# A Minibinder for a Puniceicoccus Transcriptional Repressor

The surface covered by this 75-residue minibinder runs across helices, strands and loops of a transcriptional repressor from Puniceicoccus, mixing nonpolar patches with charged side chains. All structures and outcomes here are computed predictions, untested by experiment.

Target sequence: MGQSTDNLKKAVTERLQSSSLRITKKRRRILEALLNFDRPETAVEIREGASLPESDLVTVYRTMEAFESIGILQKVPLENGGHLFELIVPGDHHHHFVCRECHKAERLEMCLFTELEKRAKTLGFAKVAHVMEVYGLCPKCQ

Starting binder: QSLIERLRRILDELENIGRYILQDLEYVRRRRRRRRGGGGDYYARIRAILESALKTVREQIREVREILYDLLAQQ

Predicted structure:
């Protein structure tokens, strides 16, 4: 429970309060599960962490869509088309090392793309964004 | 008109959700390699859960489209 976890919870709570998004009992359980994870997780893992029945998996996906729409959730692509999900402070964007075998993700602690975004703007591109994850095998899956 | 706009928004959300479930399902399907030792069917169970969710979303899409189509035909 570090300073950044408290900052994340505060920022997420403030964005939810300022949005028109309805926070149901199930969505609050999903939010609390997301706050307790220390890394991005799949929708199935989030459902399990929220203690919701299997029939609520659609509700989890719907909640991920809603949270992303207000900027508190980031999708992390898996190498072959699947997704992990994590909360973010609105306006932040994270990059990860992602294990090809177990899908566990570790955050990259620095942004490597500031220079590439500057180059794109020099070429006249506007609204520049990038997508990057690094895929490999974690120590446990070697 | 407001109902029609709301239904179109719901349909768009359902279609997005269906796409993500299908992408997650295809990811899980590619992980079919059996591990020696016979372990549980973890990926088979996850696949079944995702297949059920996809079926549910597709049924909801069909229902919303039918309602929307009927309302538009009344215009």
């Amino acid at each position: 429970m570090g300073q950044s976890t408290d900052n994340l919870k505060k920022a997420v709570t403030e964005r939810l309060q300022s949005s028109s998004l309805r926070i149901t009992k199930k969505r609050r359980r999903i939010l609390e599960a997301l706050l307790n994870f220390d890394r991005p997780e799949t929708a199935v893992e989030i459902r399990e962490g929220a203690s919701l029945p299997e029939s609520d998996l659609v509700t989890v996906y719907r909640t991920m869509e809603a949270f992303e729409s207000i900027g508190i959730l980031q999708k992390v692509p898996l190498e072959n088309g699947g997704h992990l999900f994590e909360l973010i402070v609105p306006g932040d964007h994270h990059h990860h090392f992602v294990c090809r075998e177990c899908h566990k993700a570790e955050r990259l602690e620095m942004c490597l793309f500031t220079e590439l975004e500057k180059r794109a703007k020099t070429l006249g591109f506007a609204k520049v964004a990038h997508v990057m994850e690094v895929y490999g095998l974690c120590p446990k899956c070697q | 008109q407001s109902l029609i706009e709301r239904l179109r928004r719901i349909l768009d959300e359902l279609e997005n959700i269906g796409r993500y479930i299908l992408q997650d399902l295809e990811y899980v399907r590619r992980r079919r390699r059996r591990r020696r030792g016979g372990g549980g069917d973890y990926y088979a169970r996850i696949r079944a859960i995702l297949e059920s969710a996809l079926k549910t979303v597709r049924e909801q899409i069909r229902e919303v489209r039918e309602i929307l189509y009927d309302l538009l035909a009344q215009q």

The binder's first helix lies along target Tyr61, Arg62 and His83, while its second covers target Val44, Leu57 and Val58. Every mutation is in the binder, and each mutant is built on and compared with the template, the best design so far.

## Ile17 to Val

Does Ile17 to Val improve binding over the template? Yes, predicted binding improves, and this mutant becomes the template.

Valine keeps isoleucine's packing against target Tyr61 and Arg62. Binder Glu13 gains a salt bridge and Leu14 a packing contact with that arginine, though binder Tyr20 loses its hydrogen bond to target Lys75. The smaller side chain may let the helix settle closer.

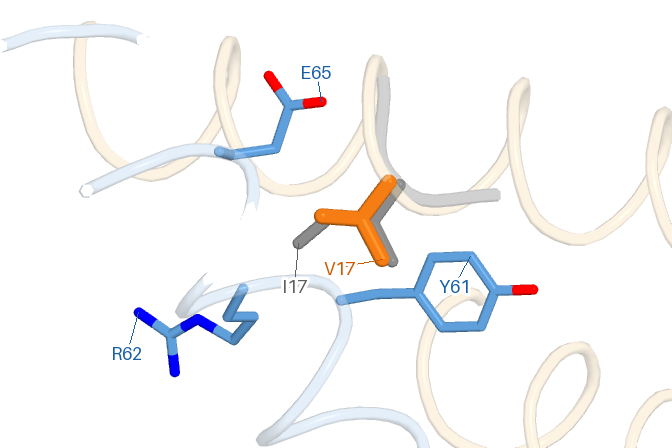
Ile17 to Val, with the old side chain gray, the new one orange, and target Tyr61, Arg62 and Glu65 blue. These views use one predicted model apiece and draw its polar contacts as dashes; only those that persist from model to model count as bonds in the text.

## Tyr27 to Glu and Gln60 to Asn

How do Tyr27 to Glu and Gln60 to Asn affect the binder? The mutant is predicted to underperform the template.

Glutamate hydrogen-bonds to target His103 but gives up the ring's packing on target Leu78, Gly81 and Gly82. Binder Gln23 and Asp24 also lose hydrogen bonds to target His83. Position 60 loses only a faint contact, so the missing ring is the likelier cause.

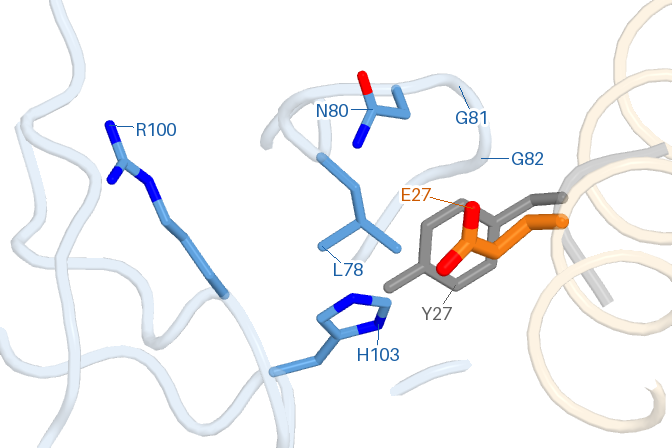
Tyr27 to Glu near target Leu78, Gly81, Gly82 and His103.

## Gln23 to Ser and Ile49 to Gln

Would Gln23 to Ser with Ile49 to Gln loosen the binder's grip? No, its modelled grip tightens, and both mutations join the template.

Position 23 trades target His83 for hydrogen bonds to the backbone of target Gly82. Position 49, formerly packed on target Glu54 and Leu57, now hydrogen-bonds to target Arg47 and Glu54. An amide plausibly suits these charged neighbours, though either mutation could be responsible.

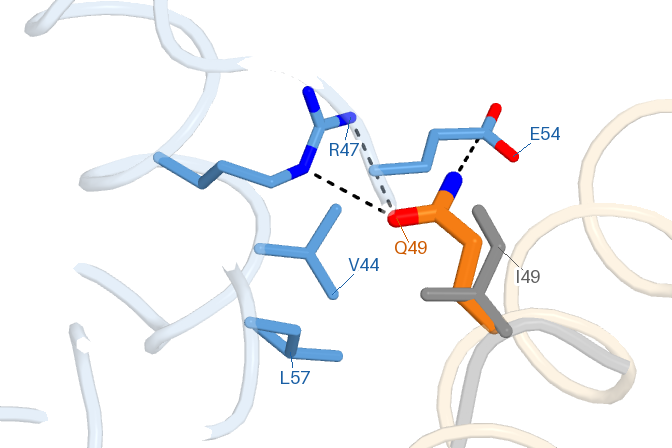
Ile49 to Gln among target Val44, Arg47, Glu54 and Leu57.

## Ile21 to Ser, Asp24 to Ile, Arg31 to Lys and Ile46 to Leu

Are Ile21 to Ser, Asp24 to Ile, Arg31 to Lys and Ile46 to Leu together favourable? They are predicted to be strongly unfavourable.

No reliable binding arrangement emerges. In the template, Ile21 rests on target Tyr61, Arg31 pairs with target Glu101 and Ile46 meets target Val44. Isoleucine cannot reproduce Asp24's side-chain hydrogen bonds to target Tyr61 and His83, one possible cause among several.

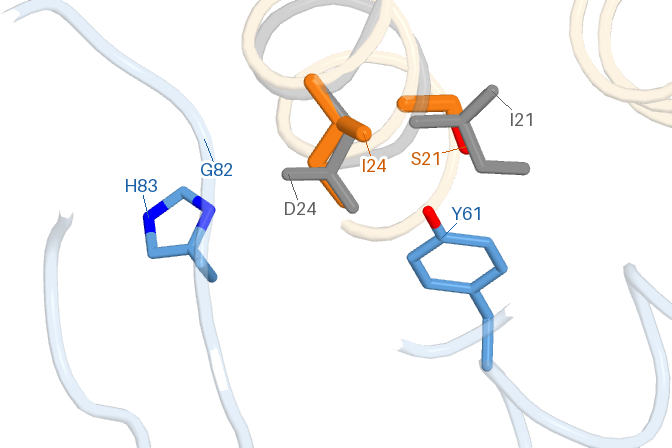
Asp24 to Ile and Ile21 to Ser, overlaid on the template's pose near target Tyr61, Gly82 and His83.

## Leu3 to Glu and Gly39 to Arg

Do Leu3 to Glu and Gly39 to Arg favour complex formation? Predicted formation is essentially unaffected, so the template stays.

Neither position makes lasting contact with the target before or after, which probably explains why the new charges matter little.

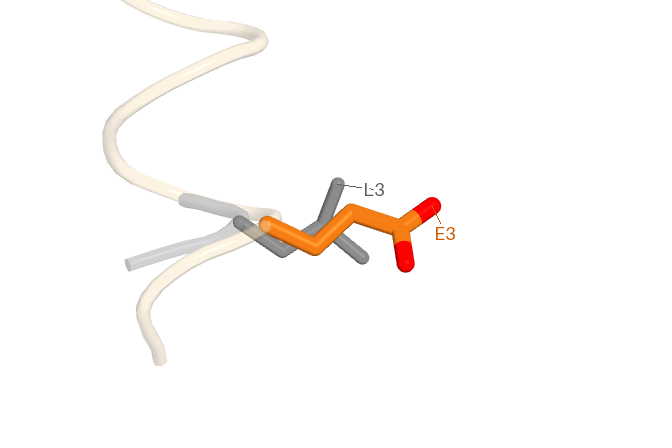
Leu3 to Glu, with no target residue close enough to show.

## Arg35 to His

Does Arg35 to His improve binding? No, predicted binding is on a par with the template.

This loop arginine has no stable partner on the target, and histidine merely grazes target Glu101, so little appears to be gained or lost.

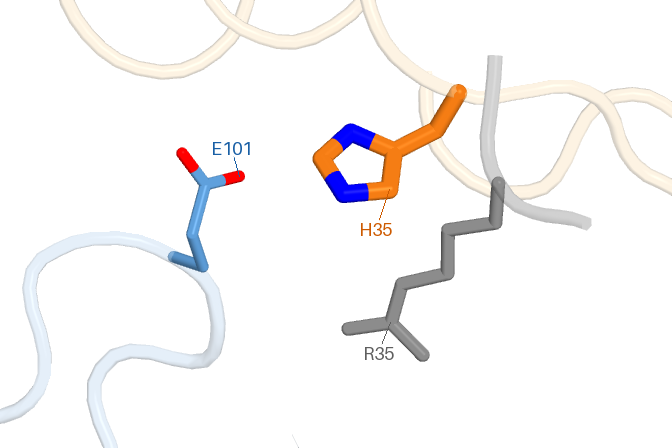
Arg35 to His beside target Glu101.

## Ser23 to Ala

How does Ser23 to Ala compare with the template? It probably matches it in predicted binding.

The hydrogen bonds to target Gly82 give way to slight contact with target Gly81 and Gly82, and binder Tyr27 stops packing on Gly82. Serine's hydroxyl therefore seems dispensable, which hints that Gln49 drove the earlier gain.

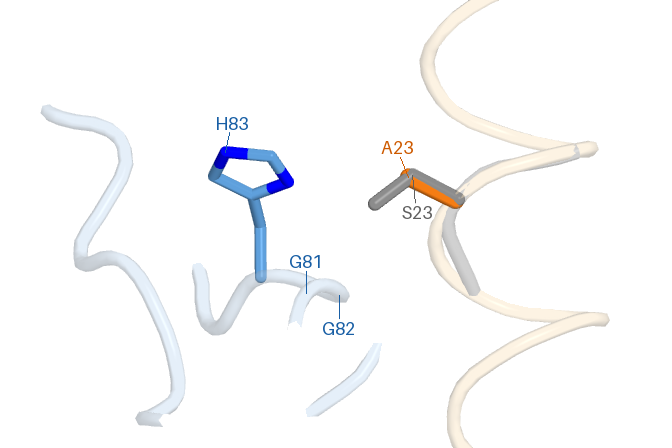
Ser23 to Ala near target Gly81, Gly82 and His83.

## Leu50 to Tyr

Would Leu50 to Tyr loosen the grip? No, the modelled grip stays about the same.

Leucine packs on target Tyr61, whereas tyrosine also reaches target Val44 and Leu57. The ring seems to fit, but its wider contact brings no clear benefit, and leucine stays.

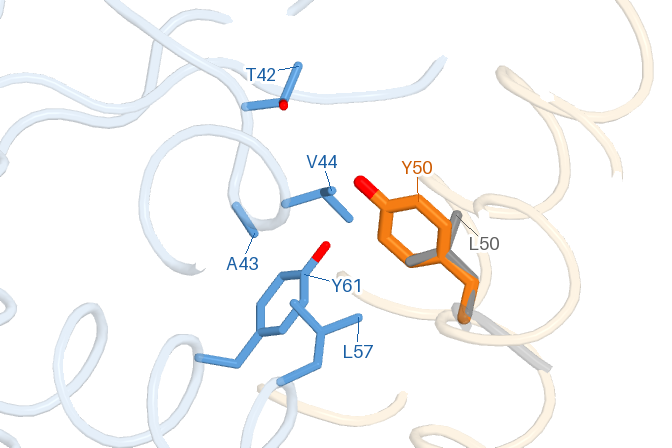
Leu50 to Tyr among target Val44, Leu57 and Tyr61.

## Val17 to Glu and Ile46 to Asn

Is Val17 to Glu with Ile46 to Asn favourable? The pair is predicted to be highly unfavourable.

Glu17 forms a salt bridge with target Arg62 but leaves target Tyr61, while binder Glu13 and Leu14 lose their hold on Arg62. Asn46 still touches target Val44. Both mutations put polar groups against nonpolar surface, probably at a cost in shedding water.

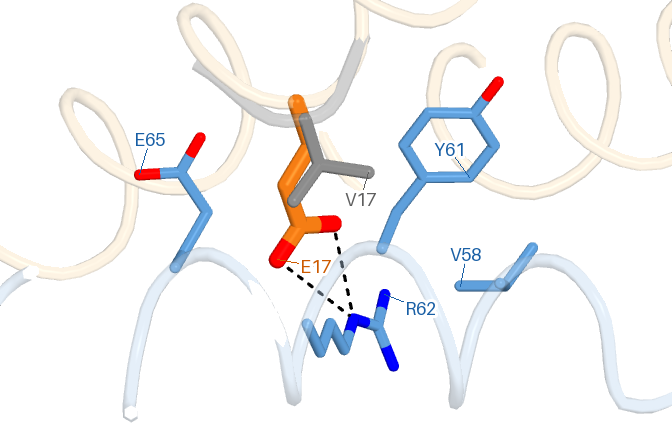
Val17 to Glu near target Val58, Tyr61, Arg62 and Glu65.

## Glu13 to Leu and Ala53 to Val

Is complex formation favoured by Glu13 to Leu and Ala53 to Val? It is heavily disfavoured in the prediction.

The mutant finds no dependable placement. Leucine cannot keep Glu13's salt bridge to target Arg62, and valine may crowd target Leu57 where alanine fits. Either could do the damage.

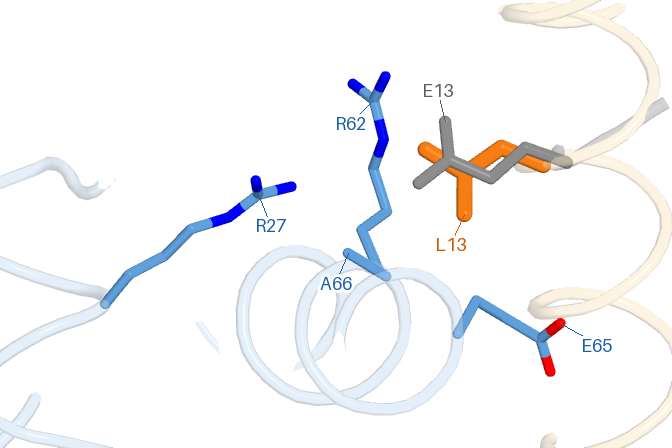
Glu13 to Leu, overlaid on the template's pose near target Arg62, Glu65 and Ala66.

## Ser23 to Tyr

Does Ser23 to Tyr improve binding? No, computed binding is about level with the template.

Tyrosine keeps the backbone-to-backbone hydrogen bond with target Gly82 and packs on target His83, while binder Tyr20 loses contact with target Glu65. With serine, alanine and tyrosine faring alike, this position looks permissive.

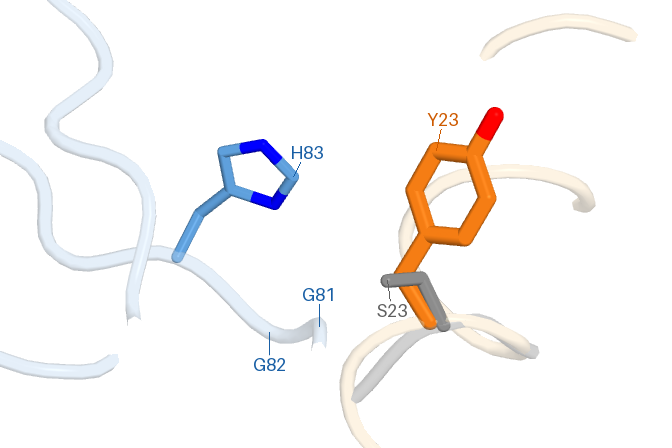
Ser23 to Tyr near target Gly81, Gly82 and His83.

## Ile10 to Asp, Tyr20 to Leu, Arg45 to Lys and Arg47 to Ala

What is the effect of Ile10 to Asp, Tyr20 to Leu, Arg45 to Lys and Arg47 to Ala? This mutant is predicted to outperform the template and replaces it.

Asp10 turns a marginal contact with target Arg62 into a salt bridge. Leu20 keeps tyrosine's packing on target Tyr61, Lys75 and His83, but not Glu65. Binder positions 45 and 47 make no steady contact either way, while binder Arg35 gains a salt bridge to target Glu101. Better charge pairing may help, but no single mutation can be credited.

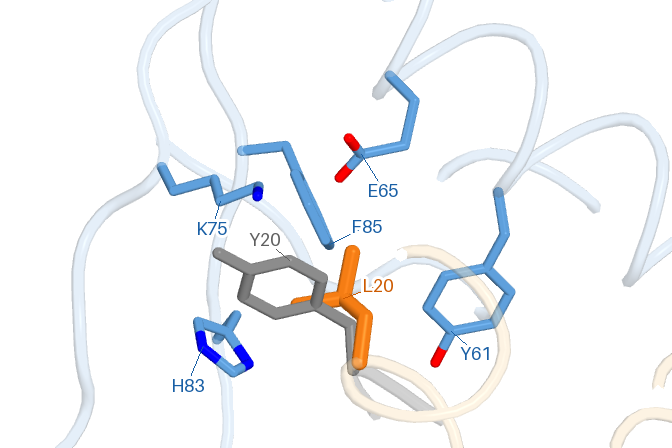
Tyr20 to Leu among target Tyr61, Glu65, Lys75 and His83.

## Leu14 to Phe and Asp24 to Ser

Would Leu14 to Phe with Asp24 to Ser loosen the grip? Yes, the predicted grip weakens.

Phe14 packs on target Arg62 as leucine does, but binder Asp10 loses its salt bridge there. Ser24 keeps the hydrogen bond to target Tyr61 and loses those to target His83. Serine may be too short to link both.

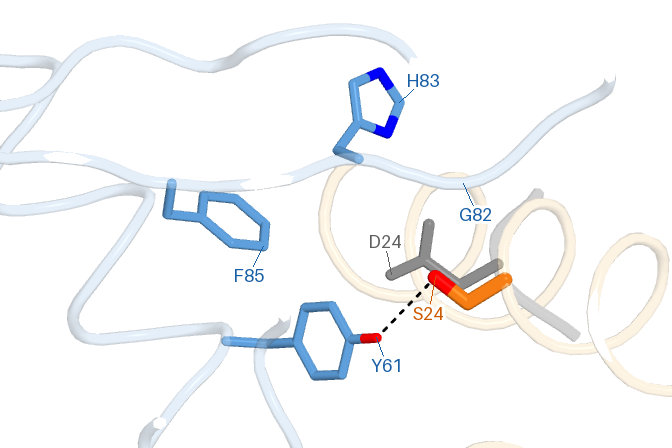
Asp24 to Ser near target Tyr61, Gly82 and His83.

## Leu20 to Phe and Leu50 to Phe

Are Leu20 to Phe and Leu50 to Phe favourable together? They are unfavourable for predicted binding.

Both rings keep the leucines' contacts, with Phe20 adding target Glu65 and Phe50 adding target Val44 and Leu57. These contacts do not explain the decline. Tyrosine was tolerated at 50, so bulk at 20, or two rings together, may be the problem.

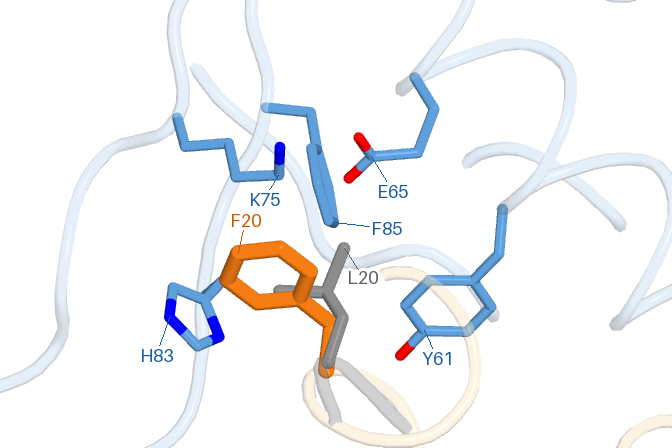
Leu20 to Phe among target Tyr61, Glu65, Lys75 and His83.

## Asn16 to Arg and Arg31 to Glu

Do Asn16 to Arg and Arg31 to Glu favour complex formation? Modelled formation is largely unchanged, and the template stays.

Arg16 turns a faint contact with target Glu65 into a salt bridge. Glu31 gives up arginine's bonds to target Arg100 and Glu101 and rests on target His103. Gain and loss may cancel, with binder Arg35 still holding Glu101.

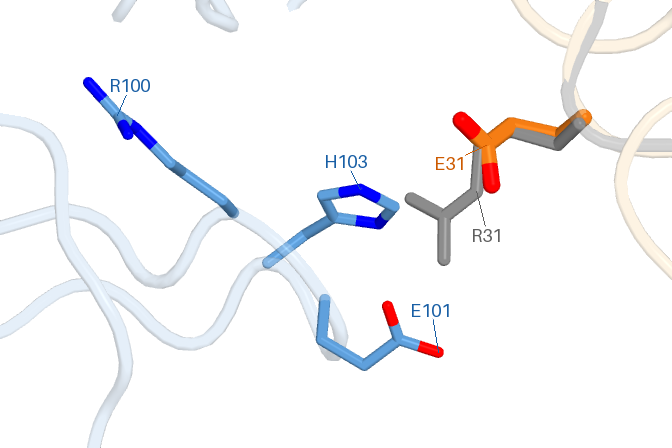
Arg31 to Glu near target Arg100, Glu101 and His103.

## Tyr27 to Lys, Arg35 to Asn, Leu50 to Glu and Val57 to Arg

Does combining Tyr27 to Lys, Arg35 to Asn, Leu50 to Glu and Val57 to Arg improve binding? No, predicted binding declines sharply.

No credible complex is modelled. Charges replace three packing residues: Tyr27 on target Leu78, Leu50 on target Tyr61 and Val57 on target Val58. Asparagine also cannot keep the salt bridge to target Glu101. These losses probably compound.

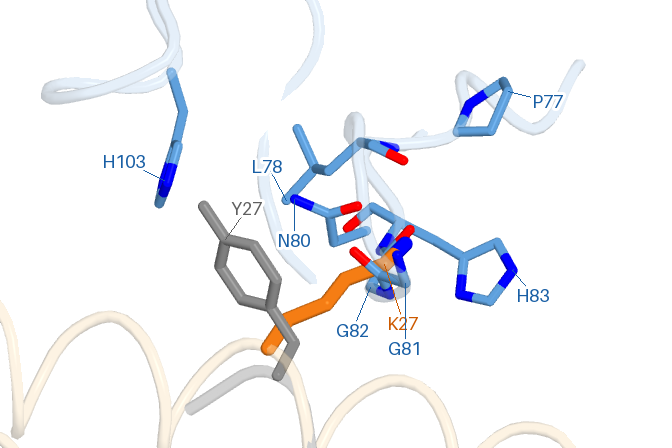
Tyr27 to Lys, overlaid on the template's pose near target Leu78, Gly81, Gly82 and His103.

## Ile21 to Tyr and Arg31 to Tyr

How do Ile21 to Tyr and Arg31 to Tyr affect the binder? It is predicted to fall far short of the template.

Tyr21 still packs on target Tyr61, while Tyr31 leaves target Arg100 and Glu101 for His103. Binder Asp10, Glu13 and Leu14 all lose target Arg62. Since an earlier mutant tolerated losing Arg31, the bulky Tyr21 may be displacing the helix.

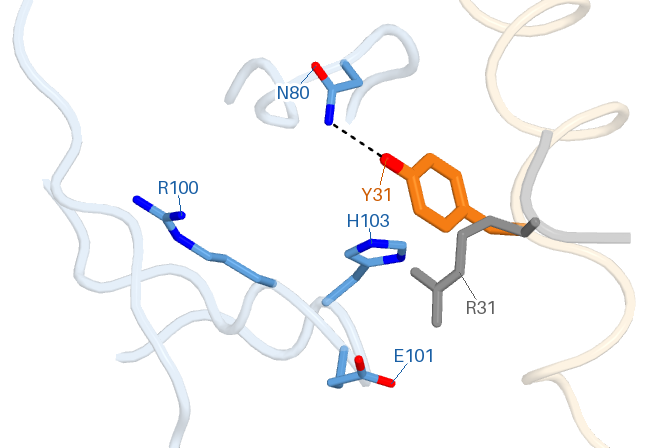
Arg31 to Tyr near target Arg100, Glu101 and His103.

## What the target wants

The best design carries Ile10 to Asp, Ile17 to Val, Tyr20 to Leu, Gln23 to Ser, Arg45 to Lys, Arg47 to Ala and Ile49 to Gln. It is predicted to bind far better than the start, with a confidently modelled interface.

Final binder: QSLIERLRRDLDELENVGRLILSDLEYVRRRRRRRRGGGGDYYAKIAAQLESALKTVREQIREVREILYDLLAQQ

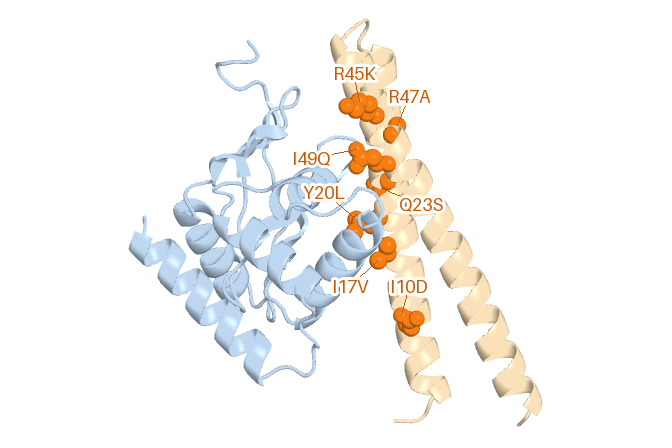
The final complex, with the target pale blue, the binder pale orange and side chains that differ from the start as orange spheres.

The predictions favour modest nonpolar side chains at binder positions 17, 20, 21 and 50 around target Tyr61, with Asp24 linking that tyrosine to target His83 and Tyr27 covering target Leu78. Binder Ile46, Ala53 and Val57 extend the packing onto target Val44, Leu57 and Val58.

Around this core, they favour acids at binder positions 10 and 13 for target Arg62, arginines among positions 31, 34 and 35 for target Glu101, and a polar Gln49 for target Arg47 and Glu54. Binder position 23 is permissive, and 50 accepts tyrosine.

Though mostly drawn from combined mutations, the predictions argue against charges at packing positions, replacing Asp24 or Tyr27, and adding bulk at 20, 21 or 53.